The most distinctive residue at this site is a phenylalanine that meets the binder with both its ring and its backbone. It belongs to a mostly helical surface of the target, a nucleotidyltransferase domain-containing protein from Thermoproteota. The binder is a nanobody, numbered sequentially rather than by an antibody scheme.

Target: MRYYRLDWREREALMEKLRDRVSADGGIVFAYVHGGFLRREFFRDVDVAVWIRDEGEAFQYAVDFSVRLEEELGLPVDVQVLNEAPLPFKFHVFTGGRLIFSRDEELRLRILEGAVKEYLDFKFLTSLIARLA

Starting nanobody: QVQLVESGGGVVQAGGSLRLSCAASGSTDNILVMAWYRQAPGNVRRLVAAIRTSSNKTNYEDSVRGRFTISRDNAENTVSLQMNSLKPEDTAIYYCNVLQASSRTGSLEPSWGQGTQVTVSS

A model of the two together, with the target as the first chain:
Amino acid sequence: MRYYRLDWREREALMEKLRDRVSADGGIVFAYVHGGFLRREFFRDVDVAVWIRDEGEAFQYAVDFSVRLEEELGLPVDVQVLNEAPLPFKFHVFTGGRLIFSRDEELRLRILEGAVKEYLDFKFLTSLIARLA
Amino acid sequence: QVQLVESGGGVVQAGGSLRLSCAASGSTDNILVMAWYRQAPGNVRRLVAAIRTSSNKTNYEDSVRGRFTISRDNAENTVSLQMNSLKPEDTAIYYCNVLQASSRTGSLEPSWGQGTQVTVSS
């Protein structure tokens, strides 16, 4: 089991390299970095959540793109596709992640708003169900 | 970055009314939700009512539905909570909250007011 430790400047340089690589892929609309890389002194990998144009390519991005990024960065990279991810995961990324690239800010903001709507609907529904029980 | 100023709390008899107000200032771009939370002694902070800025659609916790009304003034970035038919169970510290898509991180970030006490006596 291997852990990595990068200082702030090294992490910013890594994020810039991720941005360059992610933005070069025309199939990616926006991307976030999230997880322990942003918050922990030691981390095992870099988590990258992407929104892609063609949901049918989700497996390719999760597997092949992860491997390519790992080879280029020299660190383990875990790519997750946001498009059909469960709400708890999307909300985790959108509240604790850091945007590294977007080519369509209007779409991104609509997706953020949609996640907030689903979160509010869930929160009020579960409160109602608990009251009736 | 976003500063929230709350007003309108106080002491009121059961059956009475209060109106809470919260003005947002500073970097107010891309506020997606304005909301009121409350925290009774010994309890966690809980969402009471929310309003979405794009559609003005509202959500209410079931115990306040029909008694409380959340509203906002777009021009002044102000959210209000009209509280009618107050009950002792409504006694709590009420907090203003906004949820904003941060231009710095791209993430949803909450901002909180300092809270205003509402006390409903029987």
């Amino acid at each position: 089991m291997r852990y990595y430790r990068l200082d702030w400047r090294e992490r910013e340089a890594l994020m810039e390299k991720l941005r360059d690589r992610v933005s070069a892929d025309g199939g990616i609309v926006f991307a976030y970095v999230h997880g322990g890389f942003l918050r922990r002194e030691f981390f095992r990998d870099v988590d990258v959540a992407v929104w892609i144009r063609d949901e049918g390519e989700a497996f390719q991005y999760a597997v092949d793109f992860s491997v390519r990024l790992e080879e280029e960065l020299g660190l383990p990279v875990d790519v997750q596709v946001l498009n059909e991810a469960p709400l708890p995961f999307k909300f985790h990324v959108f509240t604790g992640g850091r945007l590294i690239f977007s080519r369509d800010e209007e779409l991104r903001l609509r997706i953020l708003e949609g996640a907030v709507k689903e979160y509010l609907d869930f929160k009020f529904l579960t409160s109602l169900i608990a009251r009736l029980a | 970055q976003v500063q929230l100023v709350e007003s309108g709390g106080g002491v009121v008899q059961a059956g009475g009314s209060l109106r809470l107000s919260c003005a947002a200032s500073g970097s107010t771009d891309n506020i997606l939700v304005m909301a009121w939370y409350r925290q009774a002694p010994g309890n966690v902070r809980r969402l009471v009512a929310a309003i979405r800025t794009s559609s003005n659609k509202t959500n209410y916790e079931d115990s306040v539905r029909g008694r409380f009304t959340i509203s906002r003034d777009n021009a002044e970035n102000t959210v209000s909570l009209q509280m009618n038919s107050l009950k002792p169970e409504d006694t709590a510290i009420y907090y203003c909250n906004v949820l904003q898509a941060s231009s710095r991180t791209g993430s949803l970030e909450p901002s909180w007011g300092q809270g205003t006490q509402v006390t409903v006596s029987s």

All structures and outcomes here are computed predictions, plausible but untested. Each step mutates the incumbent, the best design so far, and is compared with it.

## Step 1: G106A and L108F

Introduce G106A and L108F and you get a large decline in predicted binding. In CDR3, G106 hydrogen bonds through its backbone to target Y32 and R108. L108 nestles among target F91, F94, T95, L112 and V116, with a backbone bond to that phenylalanine, F94. The variant has no reliable placement, and either enlargement could be responsible.

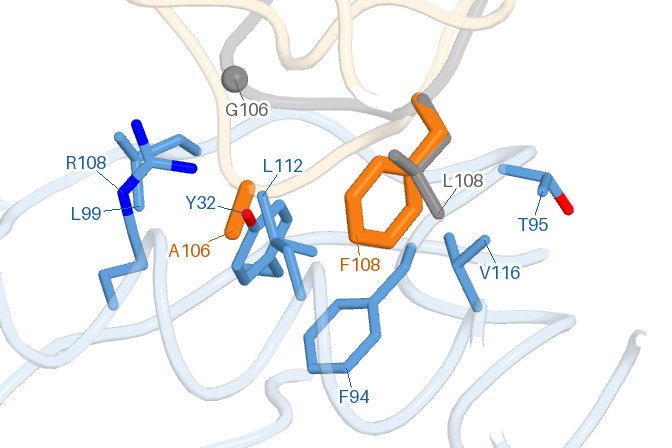
L108F and G106A overlaid on the earlier pose near target Y32, F94 and R108, with old side chains gray, new ones orange and target residues blue. These views use one predicted model apiece and draw its polar contacts as dashes; the description keeps to bonds found in a majority of the models.

## Step 2: R52Q

The R52Q variant, modelled with the target, is seemingly a stronger binder. In CDR2, arginine puts a positive charge near target K117. Glutamine keeps the contacts with K117 and L120, presumably without the repulsion. R52Q is carried forward.

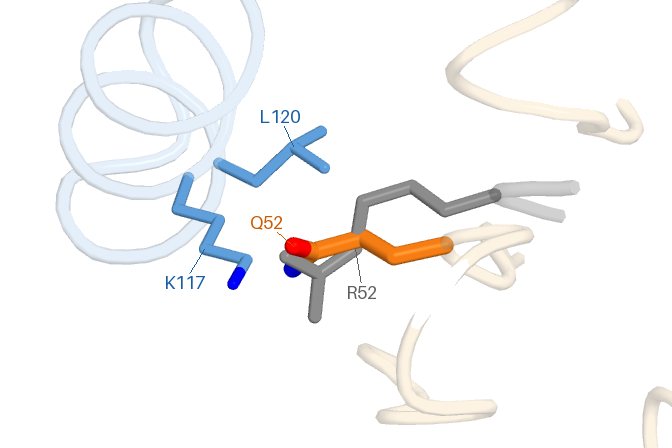
R52Q beside target K117 and L120.

## Step 3: L99V and G106M

With L99V and G106M, predicted affinity falls sharply. Valine shortens the CDR3 side chain resting on target V116, while methionine adds bulk at the hydrogen-bonding glycine. No credible complex emerges, and the two effects can't be separated.

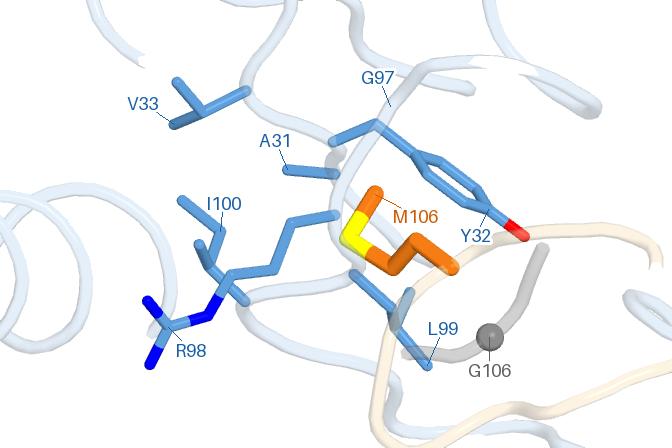
G106M overlaid on the earlier pose near target Y32, R98 and L99.

## Step 4: K57Y and G106A

Due to K57Y and G106A, the modelled interaction is undermined. CDR2 position 57 trades a salt bridge with target D121 for a hydrogen bond, also touching K117. A106 touches target L99 and keeps the bond to Y32 but loses the one to R108, while binder S107 loses its bond to target G97. Alanine can fit, apparently at some cost to the loop's bonding.

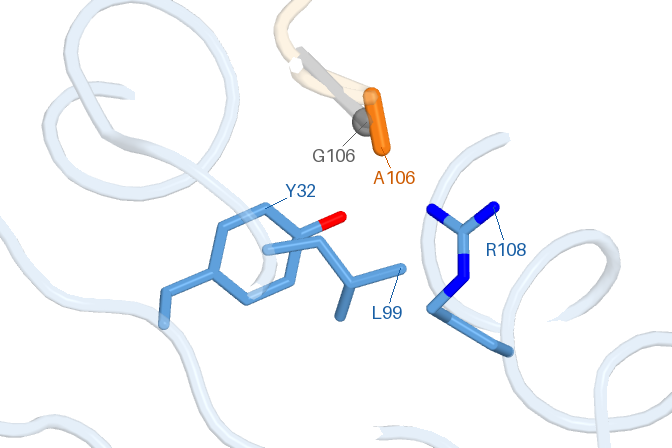
G106A among target Y32, L99 and R108.

## Step 5: S54M and L108T

The predicted outcome of S54M and L108T is a heavy loss of engagement, with no dependable pose. S54 in CDR2 only grazes target E113, whereas L108 fills a hydrophobic patch. I suspect the smaller, more polar threonine, though it isn't tested alone.

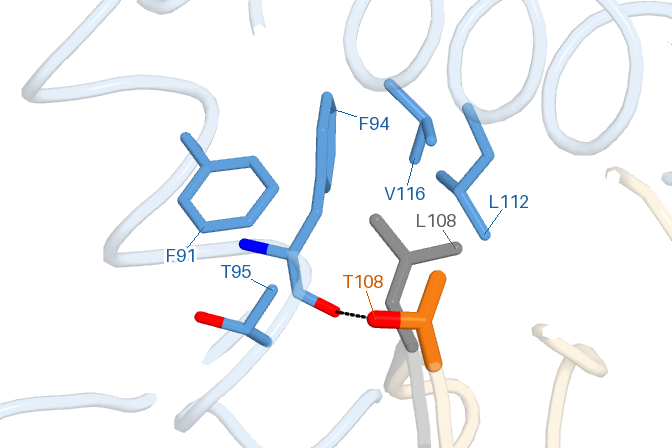
L108T with target F91, F94, T95, L112 and V116.

## Step 6: A101S and P110V

Going by the model, my guess is that A101S and P110V weaken binding. In CDR3, A101 hardly reaches target L109 and L112, while serine hydrogen bonds to target R108. V110 adds target I129 to proline's contact with L132. However, binder L108 loses touch with L112, so perhaps removing the rigid proline unsettles the loop.

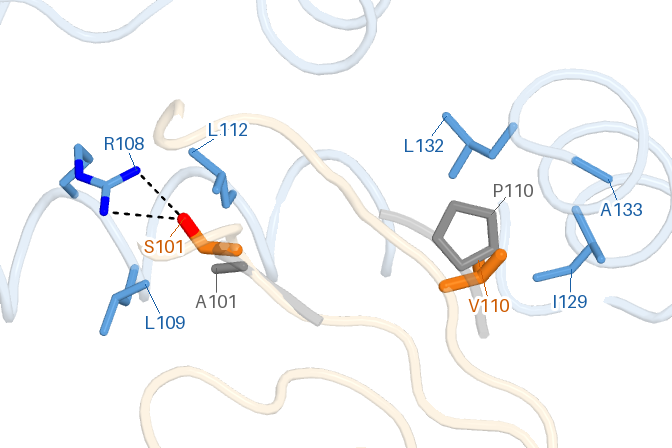
P110V and A101S with target R108, I129 and L132.

## Step 7: G106S

Introduce G106S alone and predicted binding drops steeply, leaving no trustworthy complex. Even a small side chain can be costly here. Bonding to target Y32 and R108 probably needs either glycine's close approach or a backbone conformation that other residues disfavor.

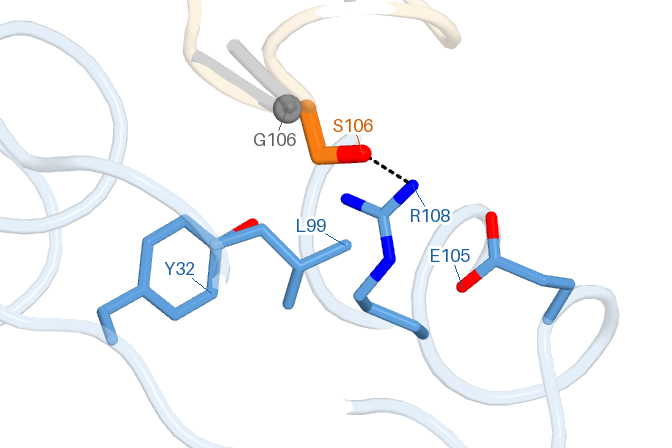
G106S near target Y32, L99 and R108.

## Step 8: V33Y and A101S

Modelled in complex, the variant with V33Y and A101S looks like a stronger binder. In CDR1, tyrosine keeps valine's contacts with target V116 and L120 and adds hydrogen bonds to the backbone of E113 and K117. S101 again bonds to target R108, and binder Q52 moves from K117 and L120 to E113. Either new hydroxyl may help, and both mutations join the incumbent.

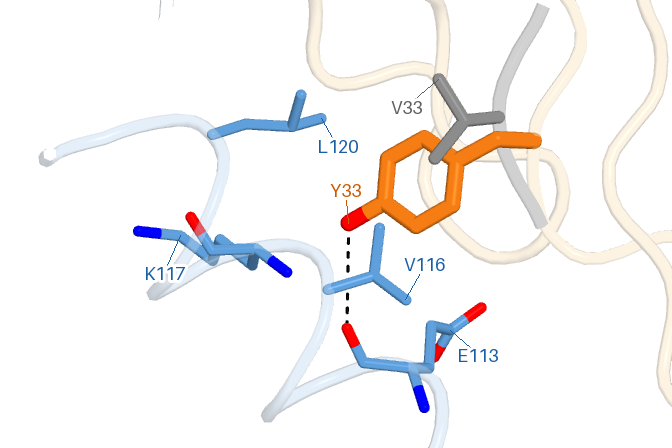
V33Y against target E113, V116, K117 and L120.

## Step 9: T105I and G106R

For T105I with G106R, the prediction is a large affinity loss and no convincing pose. T105 normally pairs backbone to backbone with target L99 on a strand. Arginine next door probably suffers like other glycine replacements, although isoleucine may contribute.

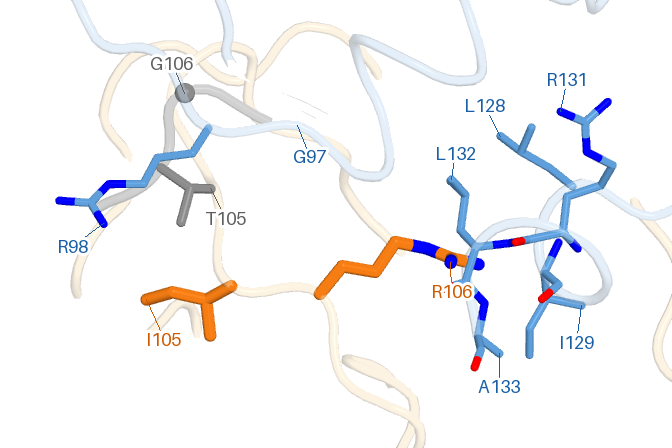
G106R and T105I overlaid on the earlier pose, with target G97, R98 and R131.

## Step 10: L108S

Due to L108S, the predicted interaction is severely undermined, and the nanobody finds no reliable position. Serine could in principle keep the backbone bond to target F94, but it can't cover F91, F94 and V116 as leucine does. That nonpolar contact appears to be an anchor.

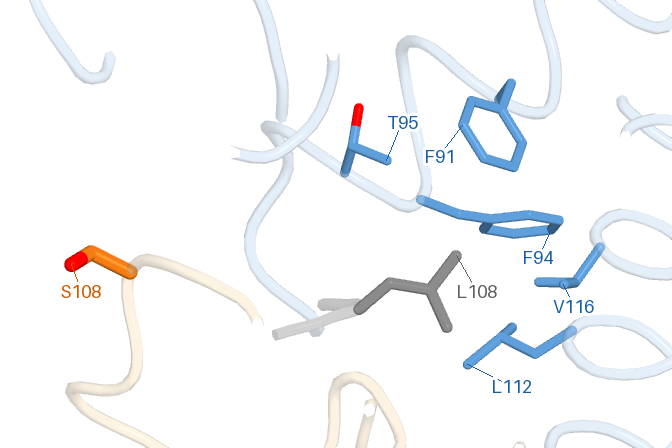
L108S overlaid on the earlier pose by target F91, F94 and V116.

## Step 11: Y33V and T105A

The computed outcome of Y33V and T105A is a major loss, with no credible complex. Reverting to valine removes the hydroxyl that bonds to target E113 and K117, and alanine trims the residue paired with target L99. Earlier designs dock with V33, so T105A may share the blame.

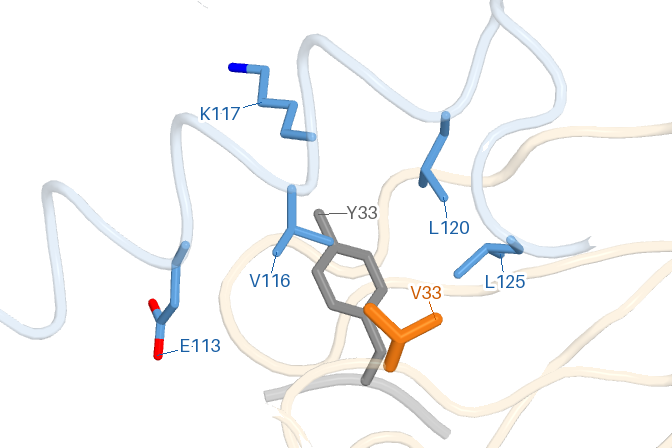
Y33V near target E113, V116, K117 and L120.

## Step 12: Y33V and S107G

My reading of the model is that Y33V and S107G greatly weaken binding. V33 retains only target L120. In CDR3, G107 gives up serine's contact with target T95 and its bond to the G97 backbone, merely brushing Y32 and F94. The nanobody settles differently, plausibly because both loops lose their grip.

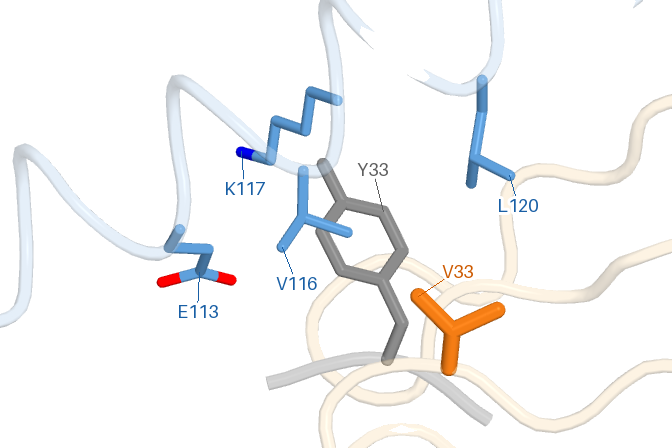
Y33V facing target V116 and L120.

## Step 13: G106L

Introduce G106L and you get far poorer predicted binding, with no well-defined pose. Hydrophobic leucine fails on its own just as polar serine does, suggesting that the spot beside target Y32 and R108 is limited by geometry more than polarity.

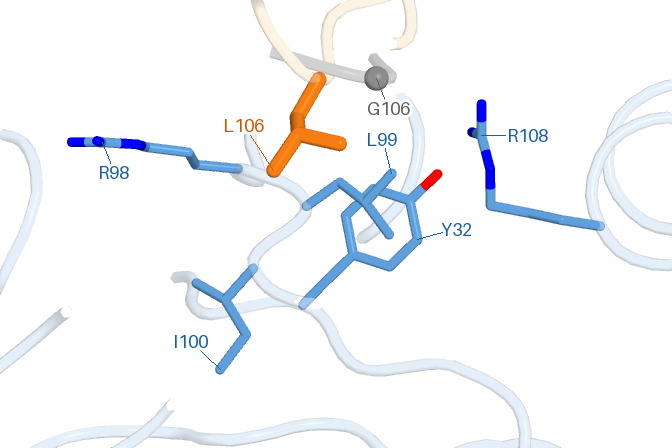
G106L overlaid on the earlier pose near target Y32, L99 and R108.

## Step 14: T58P and L99W

The variant with T58P and L99W is, as modelled, a much stronger binder. Where leucine touches only target V116, tryptophan's broad ring also reaches F91 and Y119. Binder Y33 now leans on target K117 instead of bonding to its backbone. CDR2 position 58 makes no lasting contact before or after, so tryptophan is the likelier cause, though proline could act indirectly. Both are kept.

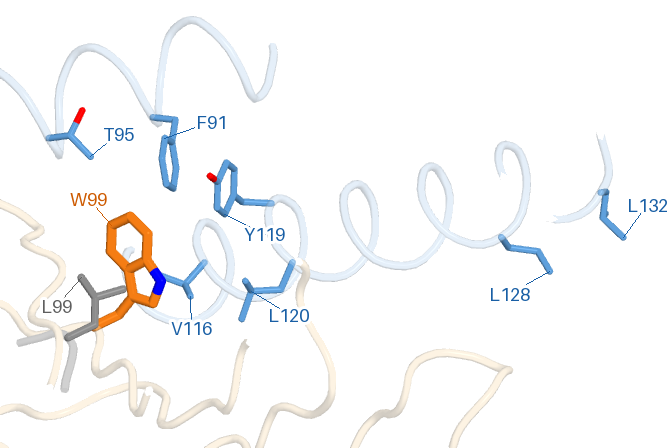
L99W among target F91, V116 and Y119.

## Step 15: L32S

With L32S, predicted affinity drops heavily and no reliable complex forms. This CDR1 leucine lies against target L109, L112 and E113. Serine is presumably too short and polar to cover that stretch of helix.

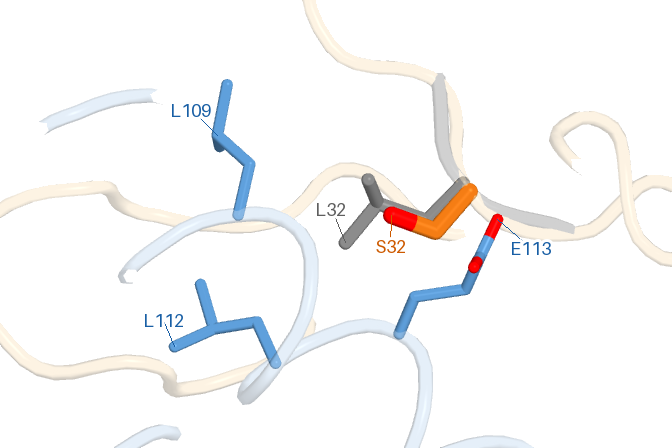
L32S overlaid on the earlier pose by target L109, L112 and E113.

## Step 16: T53R and S107L

Due to T53R and S107L, the modelled interaction is badly undermined. In CDR2, T53 just skims target E113, whereas arginine forms a salt bridge with E106 and touches L109. L107 lies along target T95, G96 and G97 but lacks serine's hydrogen bond. Binder Y33 also loses E113 and K117, so the new contacts seem not to repay those lost.

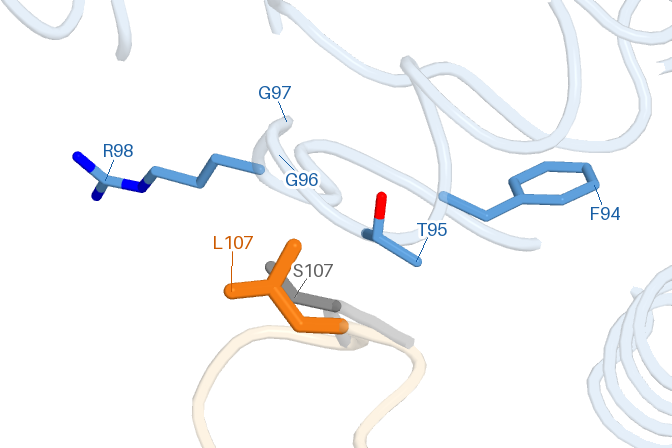
S107L along target T95, G96 and G97.

## Step 17: S107L

The predicted outcome of S107L alone is a loss. Leucine still touches target G97 but can't hydrogen bond to its backbone, a job that suits a small hydroxyl. The decline is milder than in step 16, implying that T53R adds harm there despite its salt bridge.

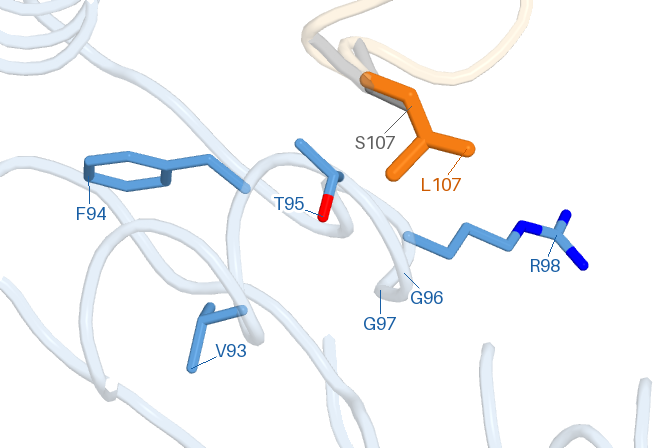
S107L next to target G97.

## Step 18: L32F and Y33H

From the model, I expect L32F and Y33H to weaken binding greatly. F32 keeps target L112 and E113 but trades L109 for V116. H33 only grazes V116 and L120, losing tyrosine's contacts with E113 and K117. The nanobody moves, and its S54 loses a backbone bond to E113. Either ring could be the poor fit.

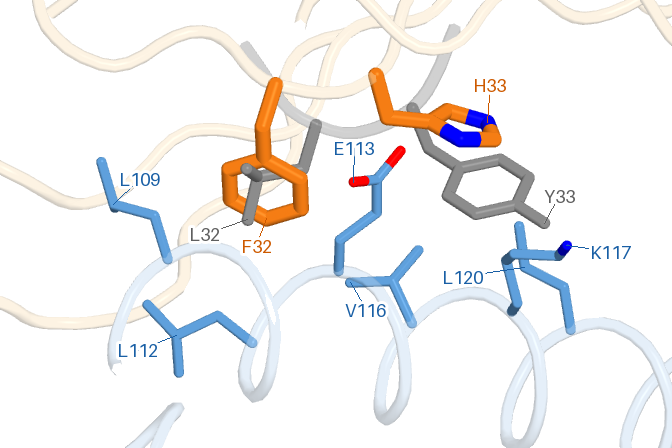
L32F and Y33H against target L109, L112, E113, V116 and L120.

## What this target wants

The best design comes from step 14 and carries V33Y, R52Q, T58P, L99W and A101S. It has a confidently modelled interface and is predicted to bind far better than the start.

Final nanobody: QVQLVESGGGVVQAGGSLRLSCAASGSTDNILYMAWYRQAPGNVRRLVAAIQTSSNKPNYEDSVRGRFTISRDNAENTVSLQMNSLKPEDTAIYYCNVWQSSSRTGSLEPSWGQGTQVTVSS

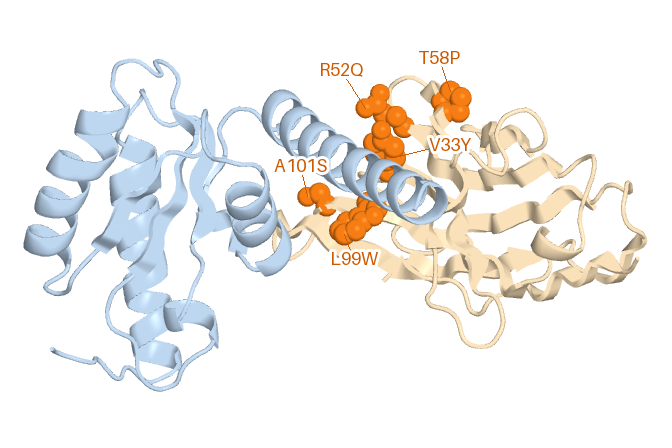
The final complex, with the target pale blue, the binder pale orange and side chains that differ from the start as orange spheres.

The predictions favor hydrophobic cover for the target's helices: binder L108 over F91, F94 and V116, and binder L32 against L109 and L112. Large aromatics appear to suit binder positions 33 and 99, with tyrosine along target E113 to L120 and tryptophan reaching F91 and Y119, though each arrives with a second mutation.

In CDR3, they favor keeping T105, G106 and S107, which hydrogen bond to target L99, Y32, R108 and G97, with S101 also bonding to R108. At binder position 52, neutral glutamine is preferred to arginine near target K117.

The changes they discourage are any side chain at binder 106, small polar residues at 32 or 108, and loss of the hydroxyl at 107. An added contact or salt bridge is not expected to help if it displaces these anchors.